# Mutational analysis of an antibody Fv designed against a transglycosylase SLT domain-containing protein

The target was a transglycosylase SLT domain-containing protein from Mycobacteriaceae.

Target sequence: MAAIRKALDIKGIHDPAARARWERGMDLVARRESNYNANAINNWDSNAARGTPSKGAFQFIAPTFAAYHQPGTSRDIHNLVAQACAFINYAMGRYGVAVDASNLADRIQQADPRRSPKGY

Starting Fv, numbered sequentially along each chain: VH: EVQLLESGGGLVQPGGSLRLSCAASGFTFSDYLMSWVRQAPGKGLEWVSSINLVGNMSYYADSVKGRFTISRDNSKNTLYLQMNSLRAEDTAVYYCARDSKWSIKKVEGEPVWGQGTTVTVSS VL: QAVLTQPASLSASPGASASLTCTLRSGLSVGDYYIYWYQQKPGSPPQYLLRYLSDSDKQQGSGVPSRFSGSKDASANAGILLISGLQSEDEADYYCMIVLRNRWVFGGGTKLTVL

The two are predicted to dock like this:
């Protein structure tokens, strides 16, 4: 949660309702993917079989983390703040999630508590 | 057959404006991030701008930021580049490009490029 | 300072192999990136050849001959495009690219001459 709040500060997301929506969705994704383990490496999924293991709290492959990396944050894929920033950039840049997160749960099933876990 | 077809290039004076269009066919346009890439005569490739799937997030090279605006109309399968305050250094062939499908956990598909449209900025 | 560095030119004989390099600047690790490769002939748009992350995560472009292949040299921090069995039609400019922080970053290109 602290890393998510810091990422929202870095992204300039200050509206309390927007922050609450981002925090709820991102907390759910991080729990579903790794239970907030910054050092999580998933060596048994299809990405590991391809030689591209998913890593960190949000389970990025390295090329996608680099593609959505937030300038001014750590380049270490295991850094929680950097991963949280990259997730926000990915949600907005790939799924068209609004800056106020009003459509976050609608656009990303892994962030929707009403729906079952899904790869994203 | 995936196709991207650029249009709207031409000759324009410095300070002028042009709007480029890119008509897409043969794929689900709204599923892909789209980009503009340019190439000045005798020079290498330079990324100009990209836009996300729904059109609410855009990215620009520093050299064009504040002067160029990328947009898309998913109902018309068309990508646009509005170019204002044109300079001589904007003279190039402008290519429309479709990205691979990126996700958190994989990348699928391949990039596709159009034939390009030529913009010449000169007095 | 450049994110990607390519030699400006390379020459090789018909039937030989050419090894084109794309070096990432310090602070970036080549193992973390798909290296995209494009071929461009005079008067034509760039044509996608392939991308390479690892031997288990790579993709050949549609219609691209198998004599084009990608690899990496981790000690040189470089992506490599190998063209074997060179033909005269392989004479072209070759660009590498990575995606970094929502930007497409191109190398400066290598002019390959087949003679």
């Amino acid at each position: 949660m602290a890393a998510i709040r810091k990422a929202l500060d870095i992204k300039g997301i200050h509206d309390p309702a927007a922050r609450a929506r981002w925090e709820r969705g991102m907390d759910l994704v991080a729990r579903r993917e790794s239970n907030y383990n910054a050092n999580a490496i998933n060596n048994w999924d299809s990405n590991a079989a391809r030689g591209t293991p998913s890593k960190g709290a949000f389970q990025f492959i390295a090329p996608t983390f680099a593609a959505y990396h937030q300038p001014g944050t750590s380049r270490d894929i295991h850094n929680l703040v950097a991963q949280a920033c990259a997730f926000i950039n990915y949600a907005m840049g790939r799924y068209g999630v609004a800056v106020d997160a009003s459509n976050l749960a609608d656009r990303i099933q892994q962030a929707d508590p009403r729906r079952s876990p899904k790869g994203y | 057959e995936v196709q991207l077809l650029e249009s709207g290039g031409g000759l324009v004076q410095p300070g002028g404006s042009l709007r480029l269009s890119c008509a897409a066919s043969g794929f689900t346009f709204s599923d892909y991030l789209m980009s503009w890439v340019r190439q000045a005569p005798g020079k290498g490739l330079e990324w100009v701008s990209s836009i996300n799937l729904v059109g609410n997030m855009s990215y620009y090279a520093d050299s064009v930021k504040g002067r160029f605006t990328i947009s898309r109309d998913n109902s018309k399968n068309t990508l646009y580049l509005q170019m204002n305050s044109l300079r001589a250094e904007d003279t190039a062939v402008y290519y429309c490009a479709r990205d691979s499908k990126w996700s958190i956990k994989k990348v699928e598909g391949e990039p596709v490029w159009g034939q390009g449209t030529t913009v010449t900025v000169s007095s | 300072q450049a994110v990607l560095t390519q030699p400006a030119s390379l020459s090789a004989s018909p039937g030989a192999s050419a090894s084109l390099t794309c070096t990432l600047r310090s602070g970036l690790s080549v193992g973390d990136y798909y290296i995209y490769w494009y071929q461009q002939k005079p008067g034509s748009p760039p044509q996608y050849l392939l991308r390479y992350l690892s031997d288990s995560d790579k993709q050949q472009g549609s219609g691209v001959p198998s004599r084009f292949s990608g690899s990496k040299d981790a000690s040189a921090n470089a992506g490599i495009l190998l063209i074997s069995g060179l033909q005269s039609e392989d004479e072209a400019d070759y660009y590498c690219m990575i995606v970094l922080r929502n930007r497409w970053v191109f190398g400066g290109g290598t002019k390959l001459t087949v003679l």

All structures and binding effects described here were predicted by computation, and none was measured.

(1) The first design combined H:Y59→N/L:S54→G, in CDR-H2 and CDR-L2 (H: and L: mark the binder's heavy and light chains; target residues have no prefix). The starting Fv could not be placed reliably on the target, so neither residue had assignable contacts. Computed binding was about the same as for the start, which remained the incumbent, or best design so far. The variant's placement was also uncertain and offered no explanation.

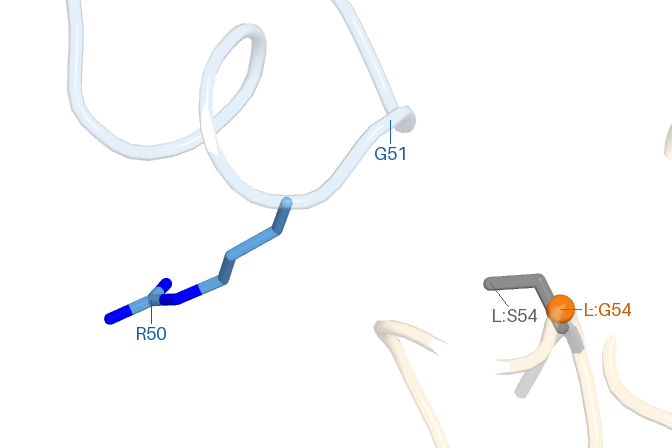
L:S54→G near target R50 and G51, with the old side chain gray, the new one orange and target residues blue. Each close-up shows one of several predicted models, with close polar atoms joined by dashes; the text follows the consensus of the predictions, so the two can differ.

(2) L:R101→S shortened a CDR-L3 residue whose contacts were likewise undefined. Predicted affinity improved, and this design became the incumbent. In the pose that emerged, the serine made main-chain hydrogen bonds with the backbone of A66 and A67, hydrogen-bonded to H69 and rested against P71. A small, neutral side chain probably let the loop settle closely against this surface.

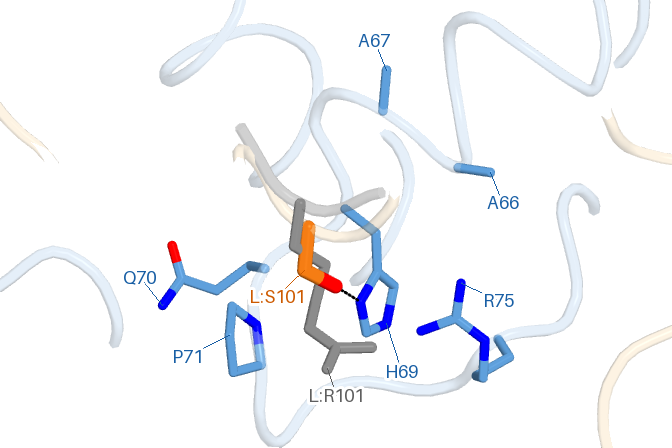
L:R101→S with target A66, A67, H69, P71 and R75.

(3) H:W102→E/H:K105→N/L:V99→E altered both CDR3 loops. H:W102 had lain against P63, T64 and A67, H:K105 had formed a salt bridge with E33, and L:V99 had touched A67. Given these mutations, binding was expected to be greatly diminished, and they were discarded. No reliable pose remained. Placing carboxylates at largely nonpolar contacts while removing a charge pair was plausibly costly, although the effects could not be separated.

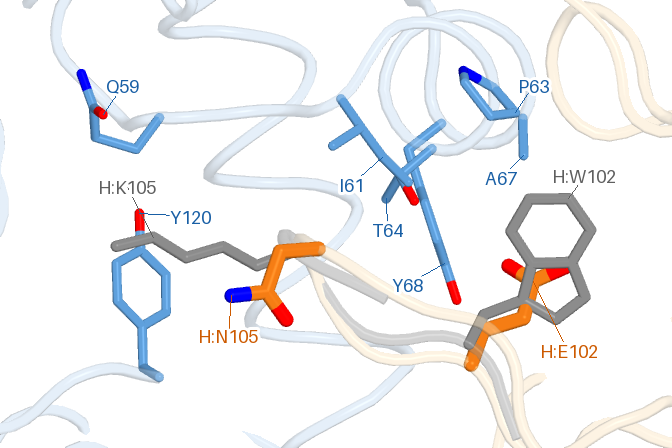
H:W102→E/H:K105→N with target Q59, P63, T64, A67, Y68 and Y120.

(4) H:S103→D replaced a CDR-H3 serine that had a backbone hydrogen bond to T64. The variant was predicted to bind more strongly than the incumbent and succeeded it. The aspartate hydrogen-bonded to Y90, H:W102 gained contact with Y68, and H:I104 took up a backbone bond to T64, while backbone bonds to R94 and G51 were lost elsewhere. The benefit may have come from both the new hydrogen bond and a reseating of the loop.

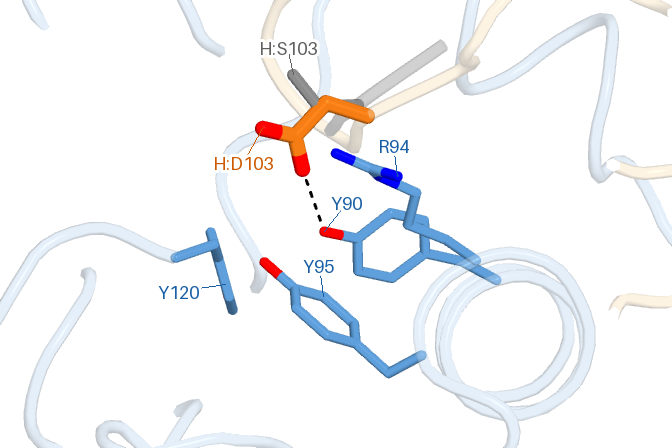
H:S103→D with target Y90, R94, Y95 and Y120.

(5) H:W102→E/H:K105→N removed the tryptophan covering P63, T64, A67 and Y68, and the lysine that paired with E33 and lay along Q59 and Y120. With these mutations in place, the modelled target was engaged far worse than by the incumbent, which was kept. The binder again lacked a dependable pose. The heavy-chain pair was thus damaging even without L:V99→E, presumably through lost aromatic packing, the lost salt bridge or both.

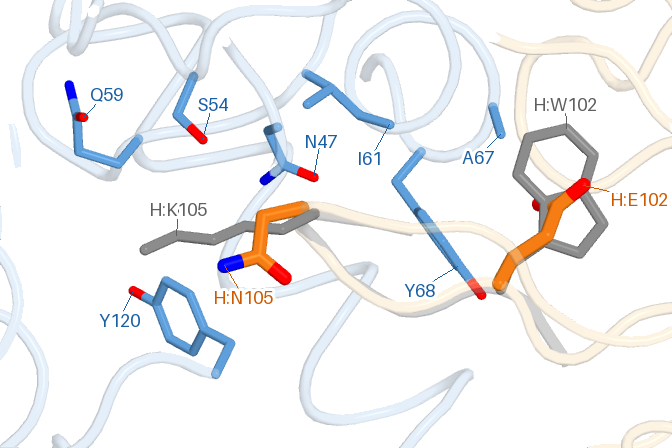
H:W102→E/H:K105→N with target N47, Q59, A67, Y68 and Y120.

(6) H:N56→K/H:K105→L/H:V107→N changed the partner of E33 and two peripheral residues: H:N56 in CDR-H2 had grazed M92, V97, A98 and V99, and H:V107 had brushed T64. Much weaker binding was computed, and the design was dropped. No trustworthy contacts could be assigned. Leucine retains aliphatic bulk but cannot pair with E33, making the lost charge a reasonable suspect, though the other mutations may have contributed.

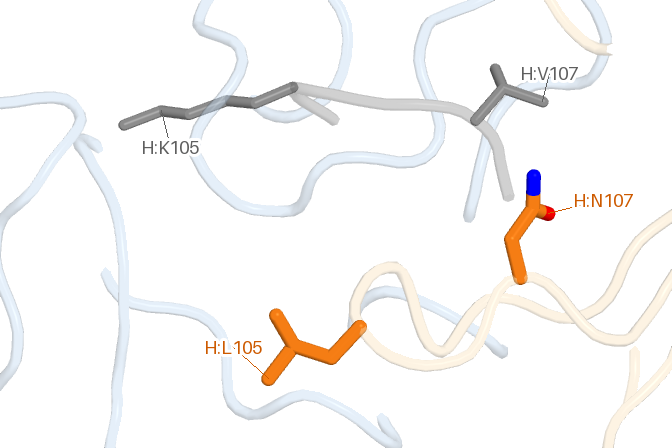
H:K105→L/H:V107→N, with the old binder superposed on the new pose and no target residue near enough to draw.

(7) L:S101→R restored arginine where serine had bonded to A66 and H69 and touched P71. Predicted affinity was reduced, so serine stayed. Arginine made backbone bonds with A66 and A67, but only leaned against H69 and brought its positive charge near R75. Repulsion and the missing hydrogen bond to H69 were the likely penalties, consistent with design 2.

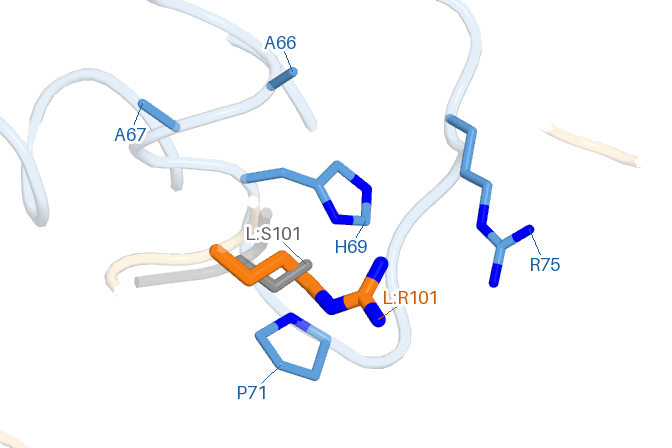
L:S101→R with target A66, A67, H69, P71 and R75.

(8) In H:M57→L/L:L100→D, the original CDR-H2 methionine had contacted M92, while the CDR-L3 leucine had only skimmed A66, A67 and R75. Given this pair, the model expected greatly improved binding, and both mutations were carried forward. H:L57 kept the M92 contact, and L:D100 formed a salt bridge with R75. In addition, L:Y33 gained a hydrogen bond to R75, L:D57 a salt bridge with R50, and L:S101 a backbone bond with A67. Charge complementarity around R75 was an attractive explanation, but neither mutation was tested alone.

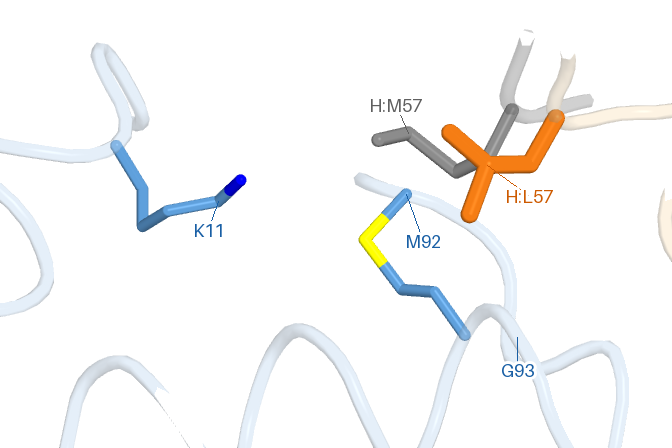
H:M57→L with target K11, M92 and G93.

(9) H:W102→E/H:D103→R/H:K105→N rearranged the charges of CDR-H3. In the incumbent, H:W102 lay over T64, A67 and Y68, H:D103 paired with R94 and hydrogen-bonded to Y95, and H:K105 paired with E33. In the prediction, the variant seemed to bind far less strongly, and it was set aside. The new residues made only backbone hydrogen bonds, and H:I104 lost contact with F87. Such bonds apparently could not replace the ring packing and salt bridges, and arginine would be a poor partner for R94.

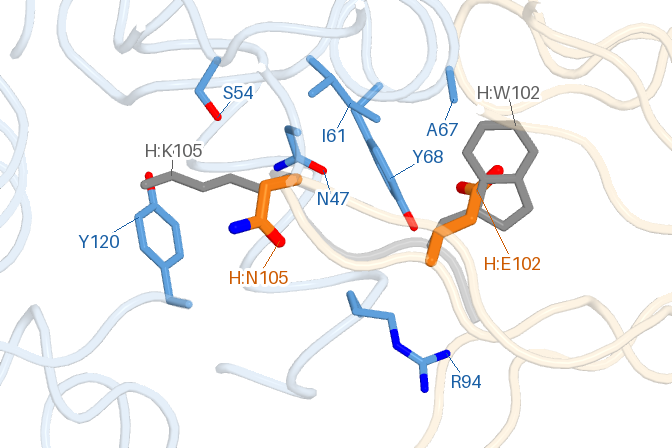
H:W102→E/H:K105→N with target N47, A67, Y68, R94 and Y120.

(10) H:I104→M/H:K105→G changed an isoleucine nestled among F58, F60, F87, Y90 and Y120, together with the lysine bridging to E33. With both in place, predicted engagement was worse, and the incumbent stood. Methionine preserved the aromatic contacts except Y120, and kept a main-chain bond with I61 but not T64. Glycine retained only a backbone bond to N47. Removal of the lysine side chain seemed the likelier cause, though it was not isolated.

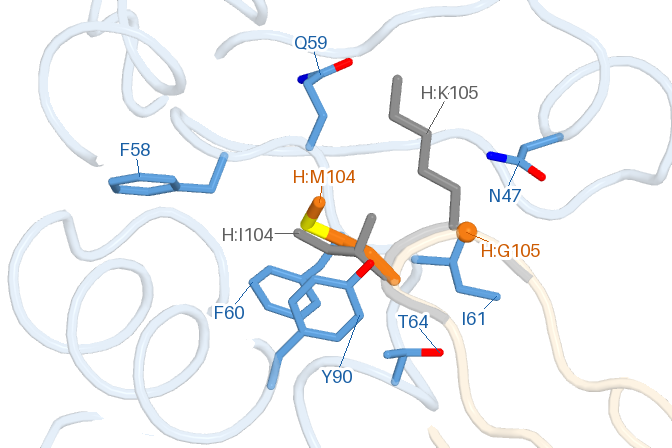
H:I104→M/H:K105→G with target N47, F58, F60, I61 and Y90.

(11) H:D103→S reverted the aspartate that engaged R94 and Y95. The computation gave much weaker binding, and aspartate was retained. Serine made only a backbone bond to T64, while H:W102 lost its hold on Y68 and H:I104 its bond to T64. Together with design 4, this single mutation suggested that the carboxylate both complemented R94 and helped position the neighbouring loop residues.

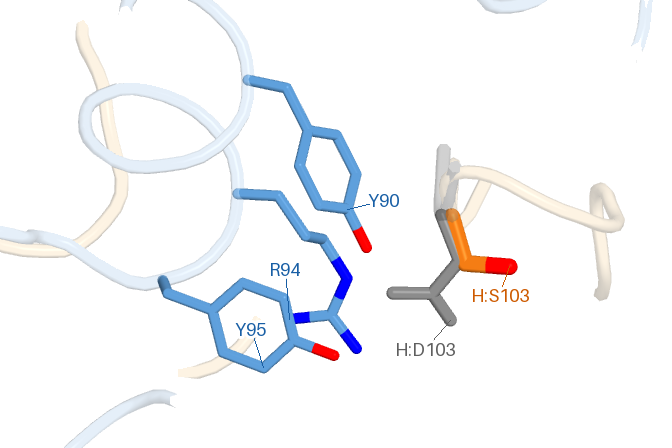
H:D103→S with target Y90, R94 and Y95.

(12) H:W102→F put a smaller ring where tryptophan had met T64, A67 and Y68. Predicted affinity was essentially unchanged, and the incumbent was kept. Phenylalanine maintained those contacts and also reached P63, amid small rearrangements elsewhere. A single aromatic ring therefore appeared sufficient for this helical surface.

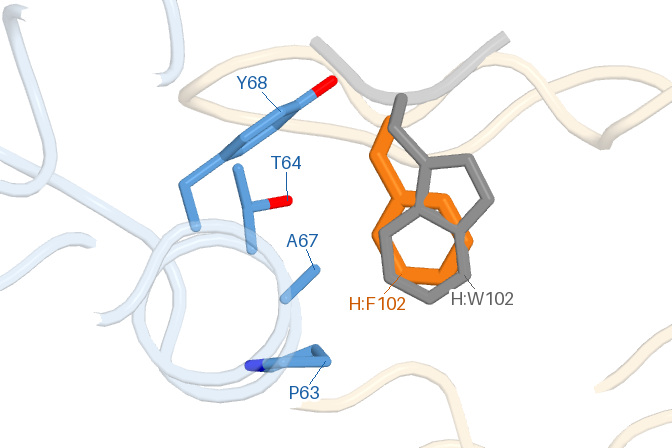
H:W102→F with target P63, T64, A67 and Y68.

(13) H:L33→T/H:W102→F/H:I104→M altered a CDR-H1 leucine without persistent target contact, the tryptophan over T64, A67 and Y68, and the isoleucine in the aromatic cluster. Binding was expected to improve, and the design became the incumbent. H:T33 lightly touched G93, H:F102 added P63, and H:M104 sat among F58, F60, F87 and Y90. H:D103 gained hydrogen bonds to T64 and Y90, and H:K105 to S54, although the salt bridge between L:D57 and R50 was lost. Since phenylalanine alone had been neutral, the gain probably involved the flexible methionine, the smaller threonine or the combination.

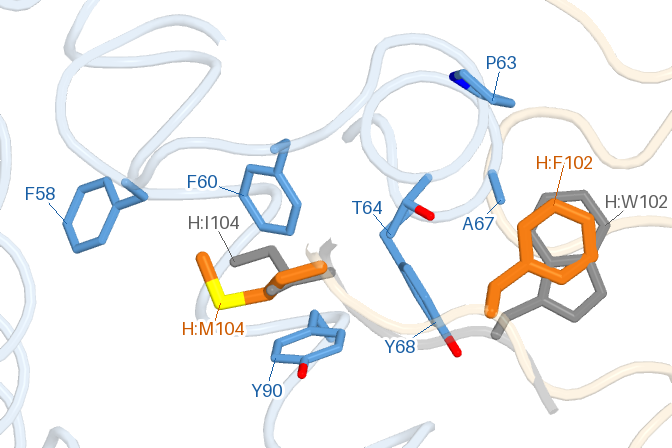
H:W102→F/H:I104→M with target F58, F60, P63, T64, A67, Y68 and Y90.

(14) H:F102→L substituted an aliphatic side chain for the ring lying across P63, T64, A67 and Y68. With leucine in place, the modelled target was engaged less well, so phenylalanine stayed. Leucine made only glancing contacts, H:M104 lost F58, and H:K105 lost its hydrogen bonds to S54 and Q59. Hydrophobicity alone seemed insufficient here; the broad, flat face shared by phenylalanine and tryptophan probably supported the rest of the loop.

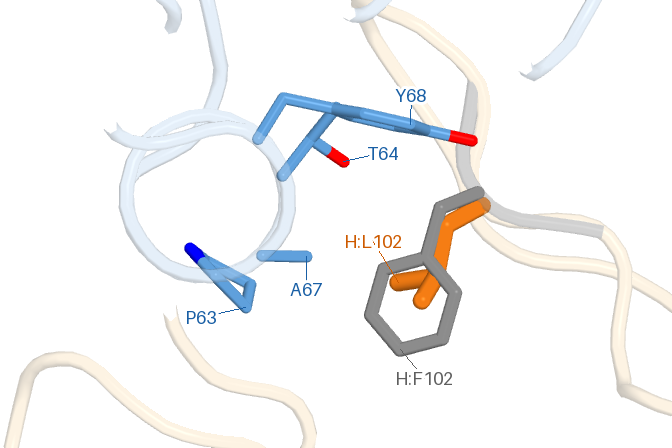
H:F102→L with target P63, T64, A67 and Y68.

(15) H:T33→N replaced the threonine at the margin of G93. The variant was predicted to bind about as strongly as the incumbent and was not adopted. Asparagine formed a hydrogen bond to the G93 backbone, which may have done little more than repay the cost of removing water from the polar groups.

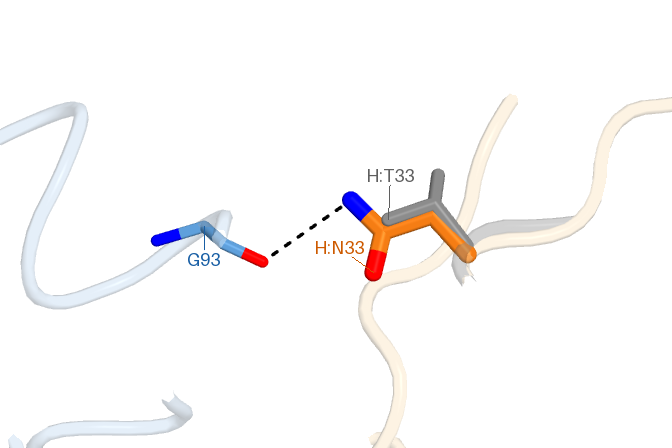
H:T33→N with target G93.

(16) L:L28→Q exchanged a CDR-L1 leucine that rested against R75. Computed binding was effectively unaltered, and leucine was kept. Glutamine lay against R75 in the same way, suggesting that this contact tolerated either polarity. The like-charge approach of L:R25 to R75 disappeared without evident benefit.

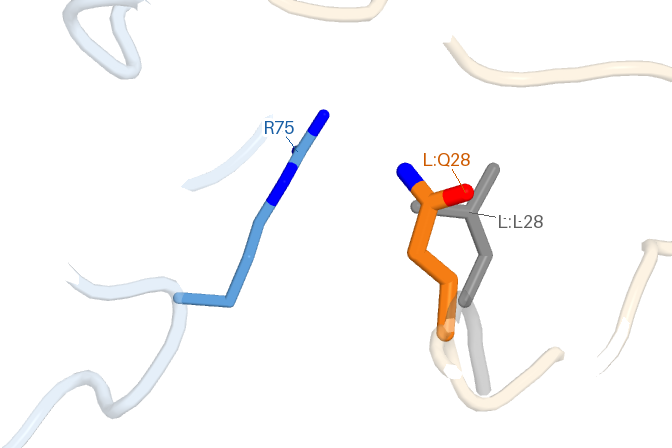
L:L28→Q with target R75.

Design 13 was the best overall, with a confidently modelled interface and far better predicted binding than the start. It carried H:L33→T/H:M57→L/H:W102→F/H:S103→D/H:I104→M/L:L100→D/L:R101→S.

Final sequence: VH: EVQLLESGGGLVQPGGSLRLSCAASGFTFSDYTMSWVRQAPGKGLEWVSSINLVGNLSYYADSVKGRFTISRDNSKNTLYLQMNSLRAEDTAVYYCARDSKFDMKKVEGEPVWGQGTTVTVSS VL: QAVLTQPASLSASPGASASLTCTLRSGLSVGDYYIYWYQQKPGSPPQYLLRYLSDSDKQQGSGVPSRFSGSKDASANAGILLISGLQSEDEADYYCMIVDSNRWVFGGGTKLTVL

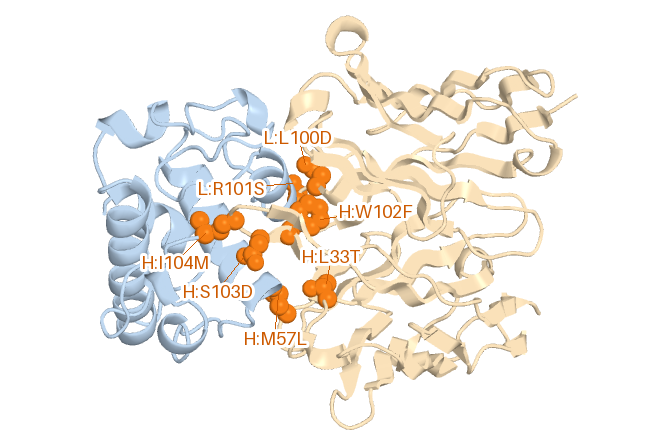
The final complex, with the target pale blue, the binder pale orange and side chains differing from the start as orange spheres.

The predictions favored an interface centred on CDR-H3. H:102 needed an aromatic ring, phenylalanine or tryptophan, against P63, T64, A67 and Y68, and H:103 favored aspartate facing Y90, R94 and Y95. Single mutations supported both preferences. Combined mutations and contacts further pointed to methionine or isoleucine at H:104, among F58, F60, F87 and Y90, and to lysine at H:105, paired with E33.

In CDR-L3, the predictions favored serine at L:101, bonding to H69 and the backbone of A66 and A67. Aspartate at L:100, opposite R75, was favored jointly with leucine at H:57, against M92. H:33 and L:28 tolerated the polar replacements tried. The changes to avoid, on this computed evidence, were loss of the ring at H:102, loss of the charge at H:103 or probably H:105, and a bulky positive side chain at L:101 beside R75.